Target, a protein-tyrosine-phosphatase from Pseudomonadota: MNTKPIKLLFLCTGNSCRSIIAEAITNHYSNEHYLAFSAGSAPIGNVHPKAIETLARHGIQCNAGRSKSWNEFESQSIDLVITVCDQAASESCPIFPGQPKKLHWSIPDPTKIEGSEIEINAAFEAVFNQLKLRIEQELLS

Starting binder, a nanobody (VHH) of 115 residues: QLQLVESGGGLVQAGGSMRLSCAASRNGNFFHMGWHRQAPGKQRELVAKILFGLEIFADSVKGRFTISRDNTKNTVYLQMNSLKVEDTAVYYCAAFSRDEEQLYWGQGTQVTVSS

Here is the predicted structure of the unmutated complex.
């Protein structure tokens, strides 16, 4: 192996759901081309249980143990930053070394769905499918 | 109707070189453009792409292939050097258009490397 993977940082305000799912999908399918991380401006502290459950239904292990502040990545060399929620895109994120390229994906917040367990699970599944499609088309293809 | 058109394929001897071109029928503000290939009986695999100014290559072609892009012509090129029989495949252009938010594929061009 004679090249380093492209380092990705997925950002969302809480870093408990959308950015966690994006990190896990990317690392699962990256074929050593990418190394993904995730962080937030106001991390909640814990990964959302339904994010873990949704990933597990698709055979994907969630290796993130906690939600993380984007400040933990200030000294890292990041190649590409992807904001996955609109709030994070409008926030003043830190300047990362190397001035990474920036991209935005507007992904709905599945935690805003009020309803039955079935309806909430469907919202998380829809977010998973949207993120997977974006990753496949924009990163892996 | 945005289309990708590959050209430059054909027959070449092992050790030889070939250049593929892929032109988009119009500007789509492409986030990435690149090349995949499919050999008989195998799955389609990434060969090379330019993503946001970054170049990605399959391990099997590193050091032998180069990729370049002419944004004024909406065209991506694959320069293939030191060709091997195992490079024989149908080569497909792929590009993701930011304007259409859609991935496009060409129809493919055959590259055959003979010993």

The site on the target has two neighbouring parts. One is the end of the chain, where a helix carrying Arg134, Gln137, Glu138 and Leu139 runs out into Ser141. The other includes the strand residues Ile6, Tyr34, Leu80, Lys101 and Leu103, along with the loop residues His33 and Asp79. The nanobody meets this site with all three of its binding loops (CDR1, CDR2 and CDR3) and a little of its framework.

Residues are numbered sequentially along each chain, not by an antibody scheme. Each design is compared with the parent sequence, meaning the best one so far. Every structure and every effect on binding here is a computed prediction, not a measurement.

## Design 1: L54F

Is L54F likely to strengthen binding?

Prediction: Yes, and by a large margin.

In CDR2, the binder's Leu54 rests against target Ile6. Phe54 keeps that contact and also reaches target Asp79, which suggests that the broader ring covers this patch more fully. Elsewhere, binder Glu101 gains a salt bridge to target Arg134, while binder Lys62 loses its hydrogen bond to target Thr3, so the effect may not be purely local. L54F is carried forward into the parent sequence.

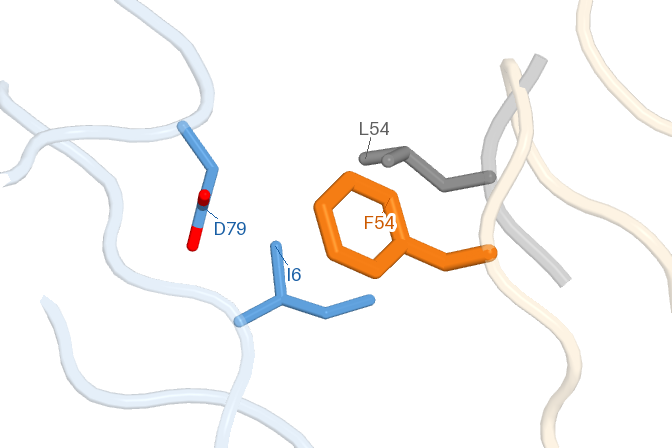
L54F beside target Ile6 and Asp79, with the old side chain in gray, the new one in orange and target residues in blue. Here and below, any dashes link polar atoms that lie close in one sampled model; the text counts only contacts that most of the models share.

## Design 2: F52I

Would the F52I variant bind more weakly than the parent sequence, or more strongly?

Prediction: Much more weakly, most likely.

The binder's Phe52, also in CDR2, lies against target Asp79, Leu80 and Lys101. With Ile52, the nanobody cannot be placed reliably on the target. Isoleucine is still hydrophobic, but it probably cannot replace a flat ring spread across a leucine and the hydrocarbon stem of a lysine. Phe52 stays.

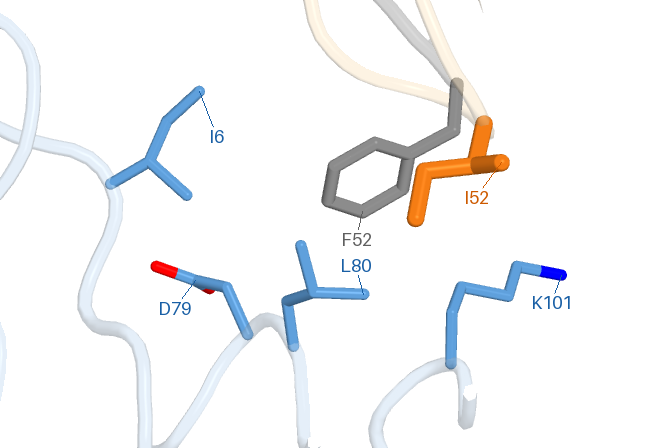
F52I with target Ile6, Asp79, Leu80 and Lys101.

## Design 3: L103Y

Could you tell me whether L103Y improves affinity for the target?

Prediction: No, affinity is expected to drop sharply.

This is the binder's own Leu103, in CDR3, which touches target Gln137 and Ser141. The tyrosine variant has no dependable modelled complex, so its contacts are unknown. A long, rigid ring may fit poorly against the end of the target helix. The edit is dropped.

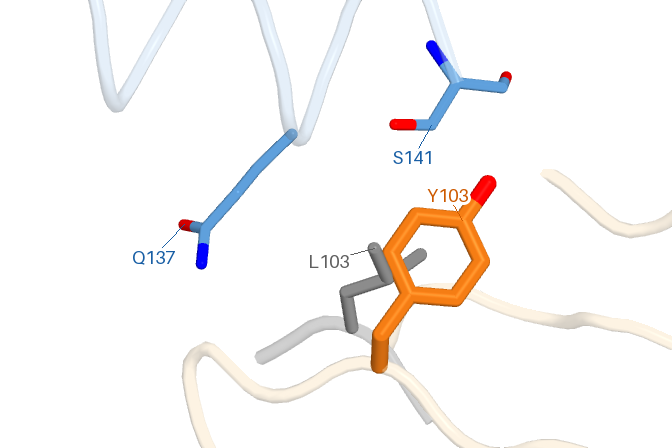
The binder's L103Y edit near target Gln137 and Ser141.

## Design 4: L103F

How does L103F change binding?

Prediction: It erodes binding.

Like the leucine it replaces, binder Phe103 touches target Gln137 and Ser141. However, binder His32 and His36 both lose contact with Ser141, as though the ring disturbs the fit around the chain end. Binder Arg98 gains a hydrogen bond to the backbone of target His104 and packing against Glu138, apparently without making up the difference. The parent sequence keeps leucine.

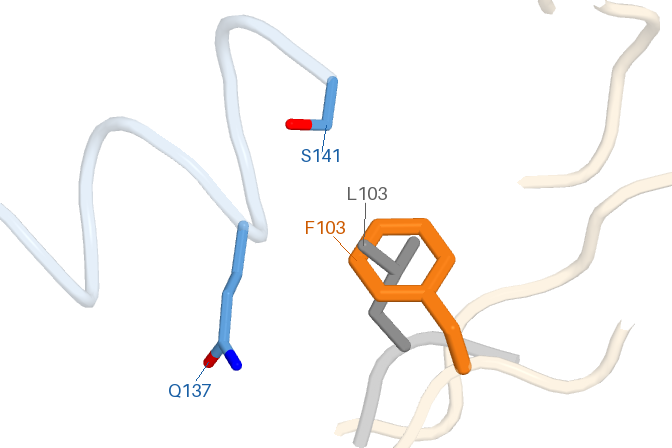
The binder's L103F edit near target Gln137 and Ser141.

## Design 5: R98W

R98W: good idea or bad idea for binding?

Prediction: Bad idea; computed binding falls steeply.

The binder's Arg98, in CDR3, forms a salt bridge with target Glu138 and touches target Leu103, though it also sits near the like charge of target Arg134. Tryptophan replaces this flexible, charged chain with a bulky neutral ring system, and no trustworthy binding position emerges. Either shape or charge could be responsible. Arg98 is retained.

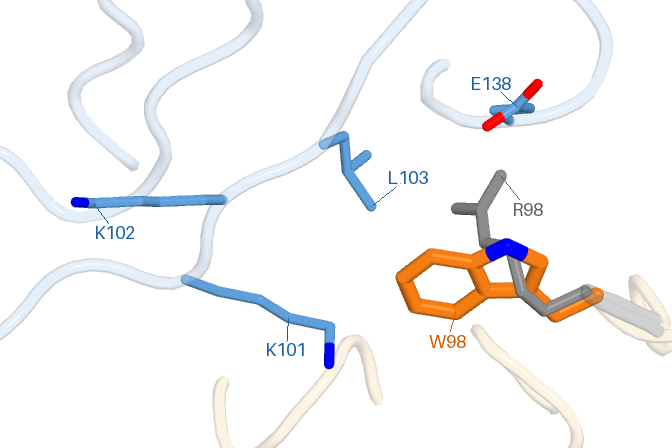
R98W with target Lys101, Lys102, Leu103 and Glu138.

## Design 6: F52V

Is F52V likely to tighten binding?

Prediction: No, it probably weakens it greatly.

Valine is shorter still than isoleucine, and again the complex is too uncertain to interpret. Both side chains branch close to the backbone, and neither seems able to span target Asp79, Leu80 and Lys101 as the binder's Phe52 does. Hydrophobic character alone appears insufficient here, and the ring stays.

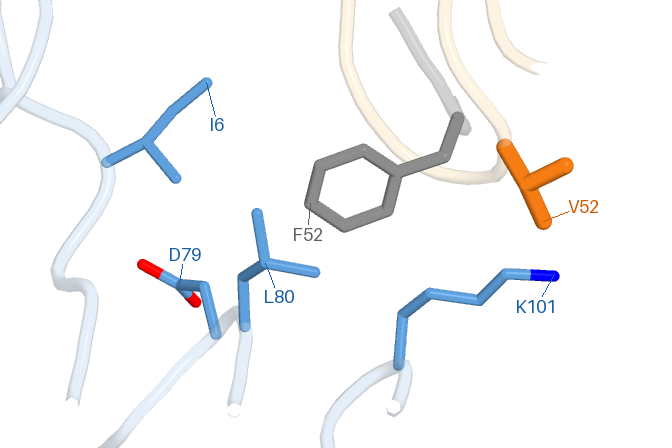
F52V with target Ile6, Asp79, Leu80 and Lys101.

## Design 7: F54M

Would F54M make binding weaker or stronger than in the parent sequence?

Prediction: Weaker, most likely.

Binder Met54 reaches the same target residues as Phe54, namely Ile6 and Asp79. The contact changes are in CDR3, where binder Glu101 loses its salt bridge to target Arg134, and binder Arg98 no longer lies near target Leu103 or Arg134. A rigid ring may hold the nanobody in a better orientation than either methionine or leucine does. Phe54 is kept.

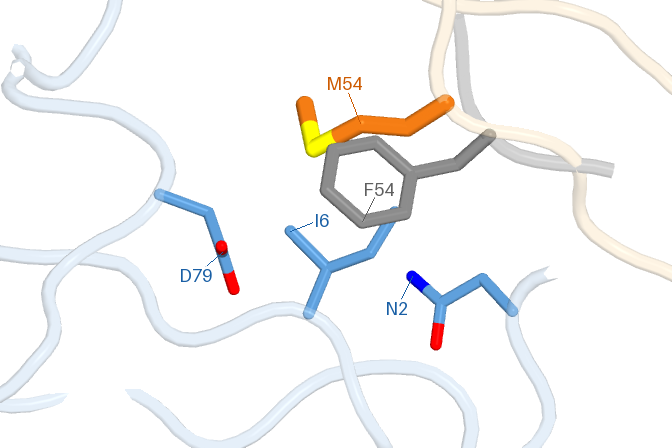
F54M with target Asn2, Ile6 and Asp79.

## Design 8: L51G

Can you say whether L51G improves the binder's affinity?

Prediction: No, modelled affinity drops a long way.

The binder's Leu51, in CDR2, makes a hydrophobic contact with Leu139 on the target helix. Glycine removes the side chain and makes the backbone more flexible. Either effect could explain why this variant finds no convincing position on the target. Leu51 remains.

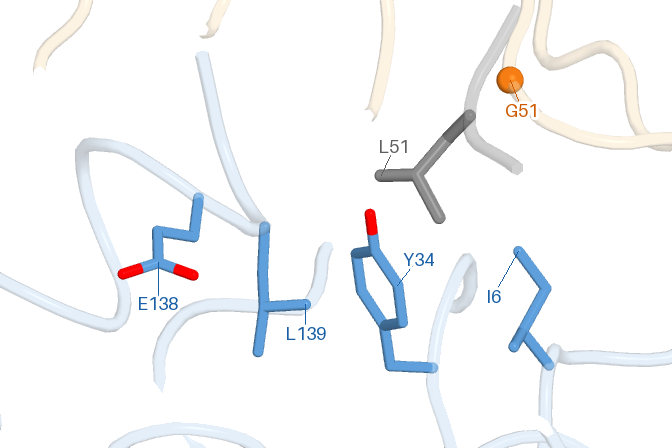
L51G laid onto the parent sequence's pose, with target Ile6, Tyr34, Glu138 and Leu139.

## Design 9: K49Y

Briefly, what does K49Y do to binding?

Prediction: It erodes binding severely.

The binder's Lys49, in CDR2, donates hydrogen bonds to the backbone of target Leu139 and Ser141, and also rests against Ser141. The C-terminal end of a helix exposes carbonyl oxygens, which are natural partners for a positive amino group. Tyrosine probably cannot reproduce that arrangement, and its complex is not reliably modelled. The edit is set aside.

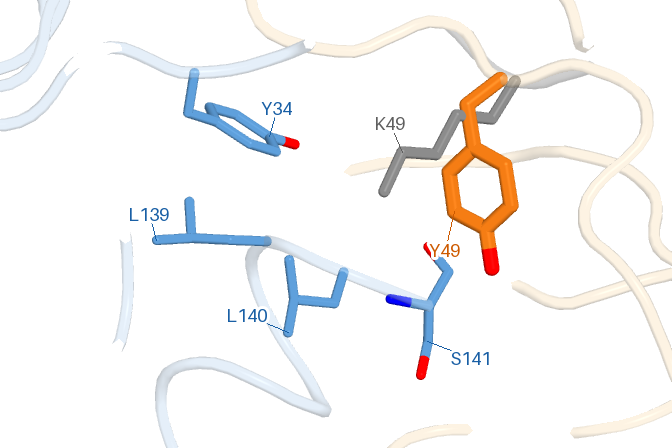
K49Y laid onto the parent sequence's pose, with target Tyr34, Leu139, Leu140 and Ser141.

## Design 10: I56E

Is I56E a good or a bad idea for binding?

Prediction: A bad one, with a large expected loss.

In the parent sequence, binder Ile56 in CDR2 sits against target Ile6 and His33. The glutamate variant has no well-defined placement. A likely reason is the cost of stripping water from a negative charge to set it beside a hydrophobic residue. Ile56 stays.

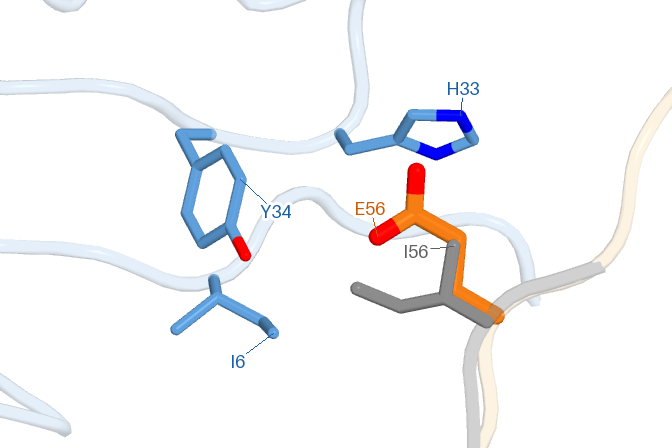
I56E laid onto the parent sequence's pose, with target Ile6, His33 and Tyr34.

## Design 11: L51V

Is L51V likely to make binding stronger?

Prediction: No, it probably makes it far weaker.

Binder Val51 loses the contact that leucine makes with target Leu139 and only grazes target Tyr34. Valine does not loosen the backbone as glycine does, so the two results together point to reach: the position seems to need a side chain long enough to meet the helix. The parent sequence is unchanged.

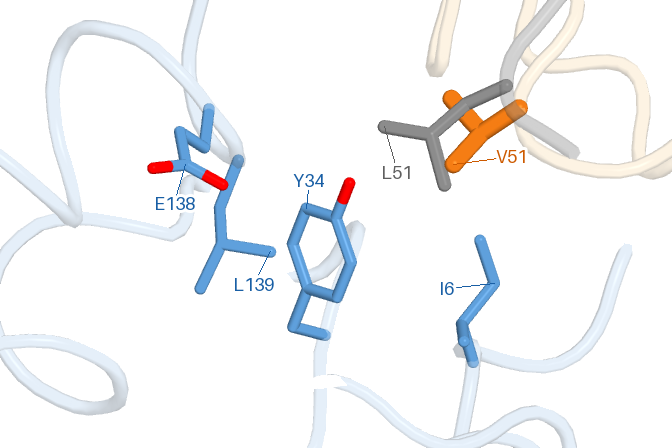
L51V with target Ile6, Tyr34, Glu138 and Leu139.

## Design 12: I56F

Would the I56F variant hold the target less tightly than the parent sequence, or more?

Prediction: Far less tightly, most likely.

Binder Phe56 keeps isoleucine's contacts with target Ile6 and His33 and adds Tyr34, so the contacts do not explain the loss. Taken with I56E, the result suggests a preference for a compact hydrophobic side chain. Touching more of the target need not mean fitting it better. Ile56 is retained.

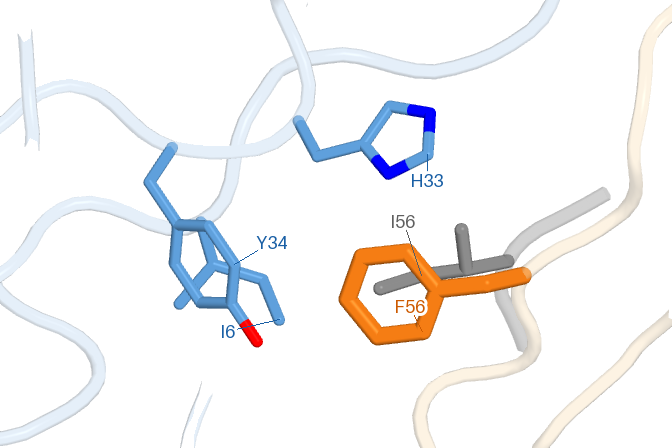
I56F with target Ile6, His33 and Tyr34.

## Design 13: R98F

Could you say whether R98F raises affinity?

Prediction: No, computed affinity falls heavily.

Phenylalanine cannot form the salt bridge that binder Arg98 makes with target Glu138, and the way this variant docks is uncertain. It is smaller than tryptophan yet also fares poorly, suggesting that the position prefers a flexible or polar side chain to an aromatic one. Arg98 stays.

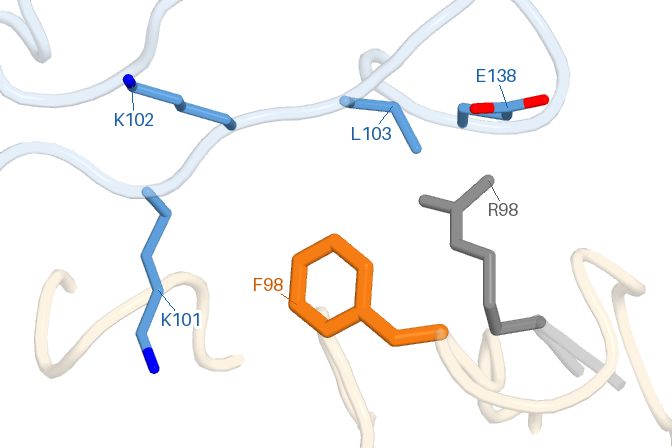
R98F with target Lys101, Lys102, Leu103 and Glu138.

## Design 14: K49N

In short, how does K49N affect binding?

Prediction: It weakens binding greatly.

Asparagine can donate hydrogen bonds, but it is neutral and much shorter than the binder's Lys49. It probably cannot reach the backbone of target Leu139 and Ser141, although the modelled complex is too doubtful to show this. Polarity alone seems not to be enough, and lysine is kept.

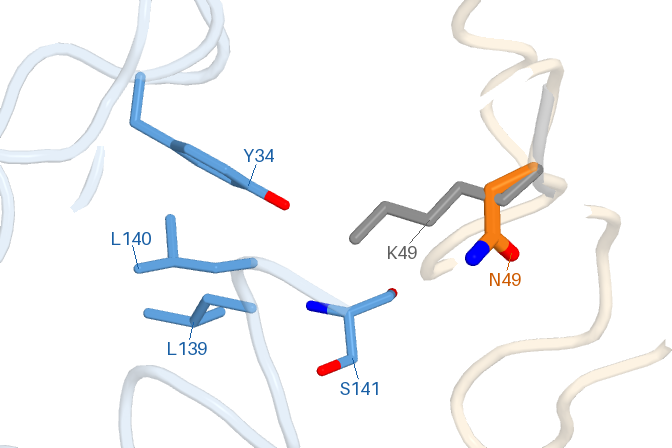
K49N laid onto the parent sequence's pose, with target Tyr34, Leu139, Leu140 and Ser141.

## Design 15: K49L

K49L: good or bad for binding?

Prediction: Bad; expected binding drops sharply.

Leucine offers hydrocarbon, as the stem of binder Lys49 does, but its side chain cannot hydrogen-bond to target Leu139 or Ser141. No reliable complex results. Aromatic, polar and aliphatic replacements all fare badly, which implies a need for lysine's combination of length and positive charge. Lys49 remains.

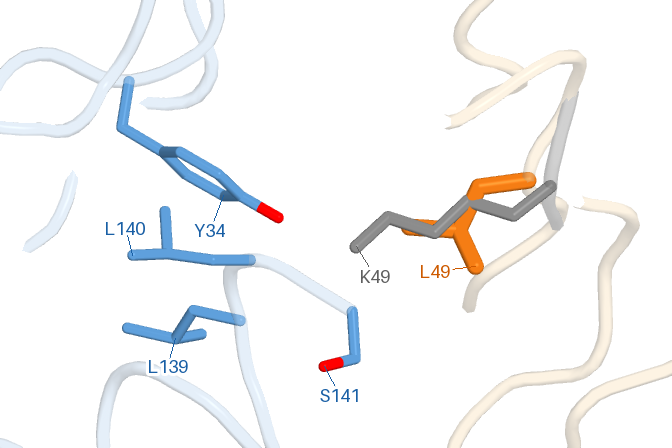
K49L laid onto the parent sequence's pose, with target Tyr34, Leu139, Leu140 and Ser141.

## Design 16: F31L

Is F31L likely to strengthen binding?

Prediction: Yes, it likely does.

In CDR1, binder Phe31 touches target Leu80, Lys101, Leu103 and Glu138. Leu31 keeps only Leu103 and Glu138, while binder Phe52 now reaches target Leu103 too. The smaller side chain may give that ring room to settle.

Binder Arg98 loses its contact with target Leu103 and its salt bridge to Glu138, but also escapes the like charge of target Arg134. That bridge therefore looks dispensable, and its loss alone may not explain R98W and R98F. F31L joins L54F in the parent sequence.

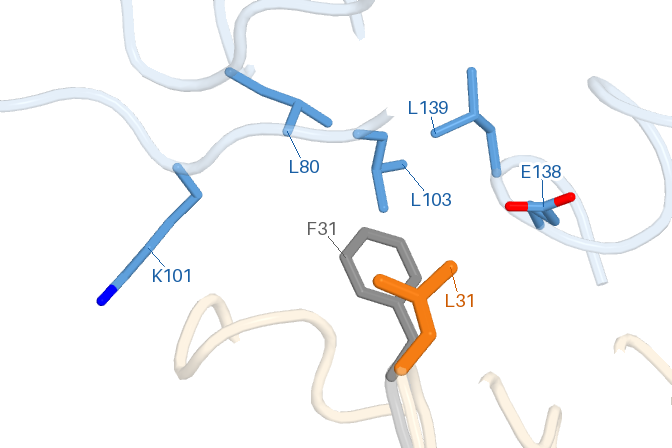
F31L with target Leu80, Lys101, Leu103, Glu138 and Leu139.

## Design 17: G53D

Would the G53D variant bind more weakly or more strongly than the parent sequence?

Prediction: More strongly, most likely.

The binder's Gly53, in CDR2, has no consistent contact with the target, and Asp53 only brushes target Lys101. Binder Phe54 gains contact with that lysine, and binder Leu103 with target Gln137. A loose attraction between opposite charges may help, as may a stiffer loop between the binder's Phe52 and Phe54, but no salt bridge from Asp53 is seen. G53D is carried forward.

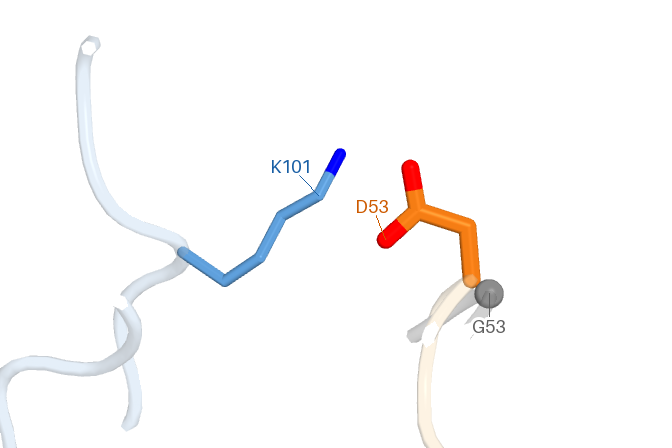
G53D beside target Lys101.

## Design 18: F96Q

Can you tell me whether F96Q improves affinity?

Prediction: No, affinity is expected to be far lower.

The binder's Phe96, in CDR3, lies against target Gln137 and Glu138, and so does Gln96. Elsewhere, binder Leu51 trades target Leu139 for Tyr34, binder Lys62 loses target Met1, and binder Leu103 loses target Gln137. Although its partners are polar, the ring may brace the nanobody against the helix in a way that flexible glutamine cannot. Phe96 stays.

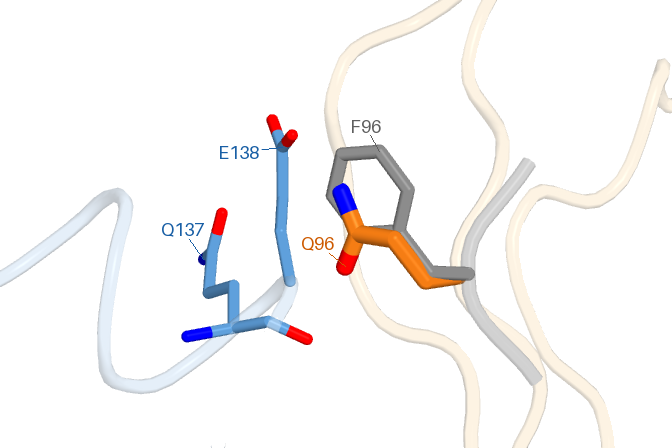
F96Q with target Gln137 and Glu138.

## The resulting nanobody

The best overall is Design 17, which carries F31L+G53D+L54F. It is predicted to bind far better than the starting nanobody, and its interface is modelled with confidence.

Final sequence: QLQLVESGGGLVQAGGSMRLSCAASRNGNFLHMGWHRQAPGKQRELVAKILFDFEIFADSVKGRFTISRDNTKNTVYLQMNSLKVEDTAVYYCAAFSRDEEQLYWGQGTQVTVSS

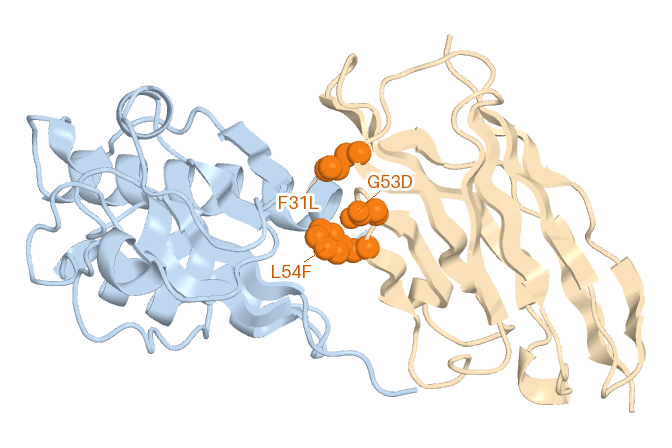
The whole final complex, with the target in pale blue, the binder in pale orange and the side chains of F31L+G53D+L54F as orange spheres.

## What this target wants

At the target's helix end, the predictions favor a long, positive Lys49 on the binder to bond with exposed backbone, Leu51 to reach target Leu139, and Phe96 to lie along target Gln137 and Glu138. Binder Leu103 suits this area better than either ring tried. The binder's His32, His36 and Glu101 also make contacts here, though no edit tests them.

Across the target's strands and nearby loops, the predictions favor aromatic rings at binder positions 52 and 54, flanked by the smaller hydrophobic Leu31 and Ile56. Aspartate is preferred to glycine at binder position 53, near target Lys101.

On the binder, they argue against replacing Lys49, shortening Leu51, removing the rings at 52, 54 or 96, placing a negative charge at 56, or putting aromatic bulk at 31, 56, 98 or 103. Predicted binding depends more on the shape and reach of each side chain than on how much of the target it touches.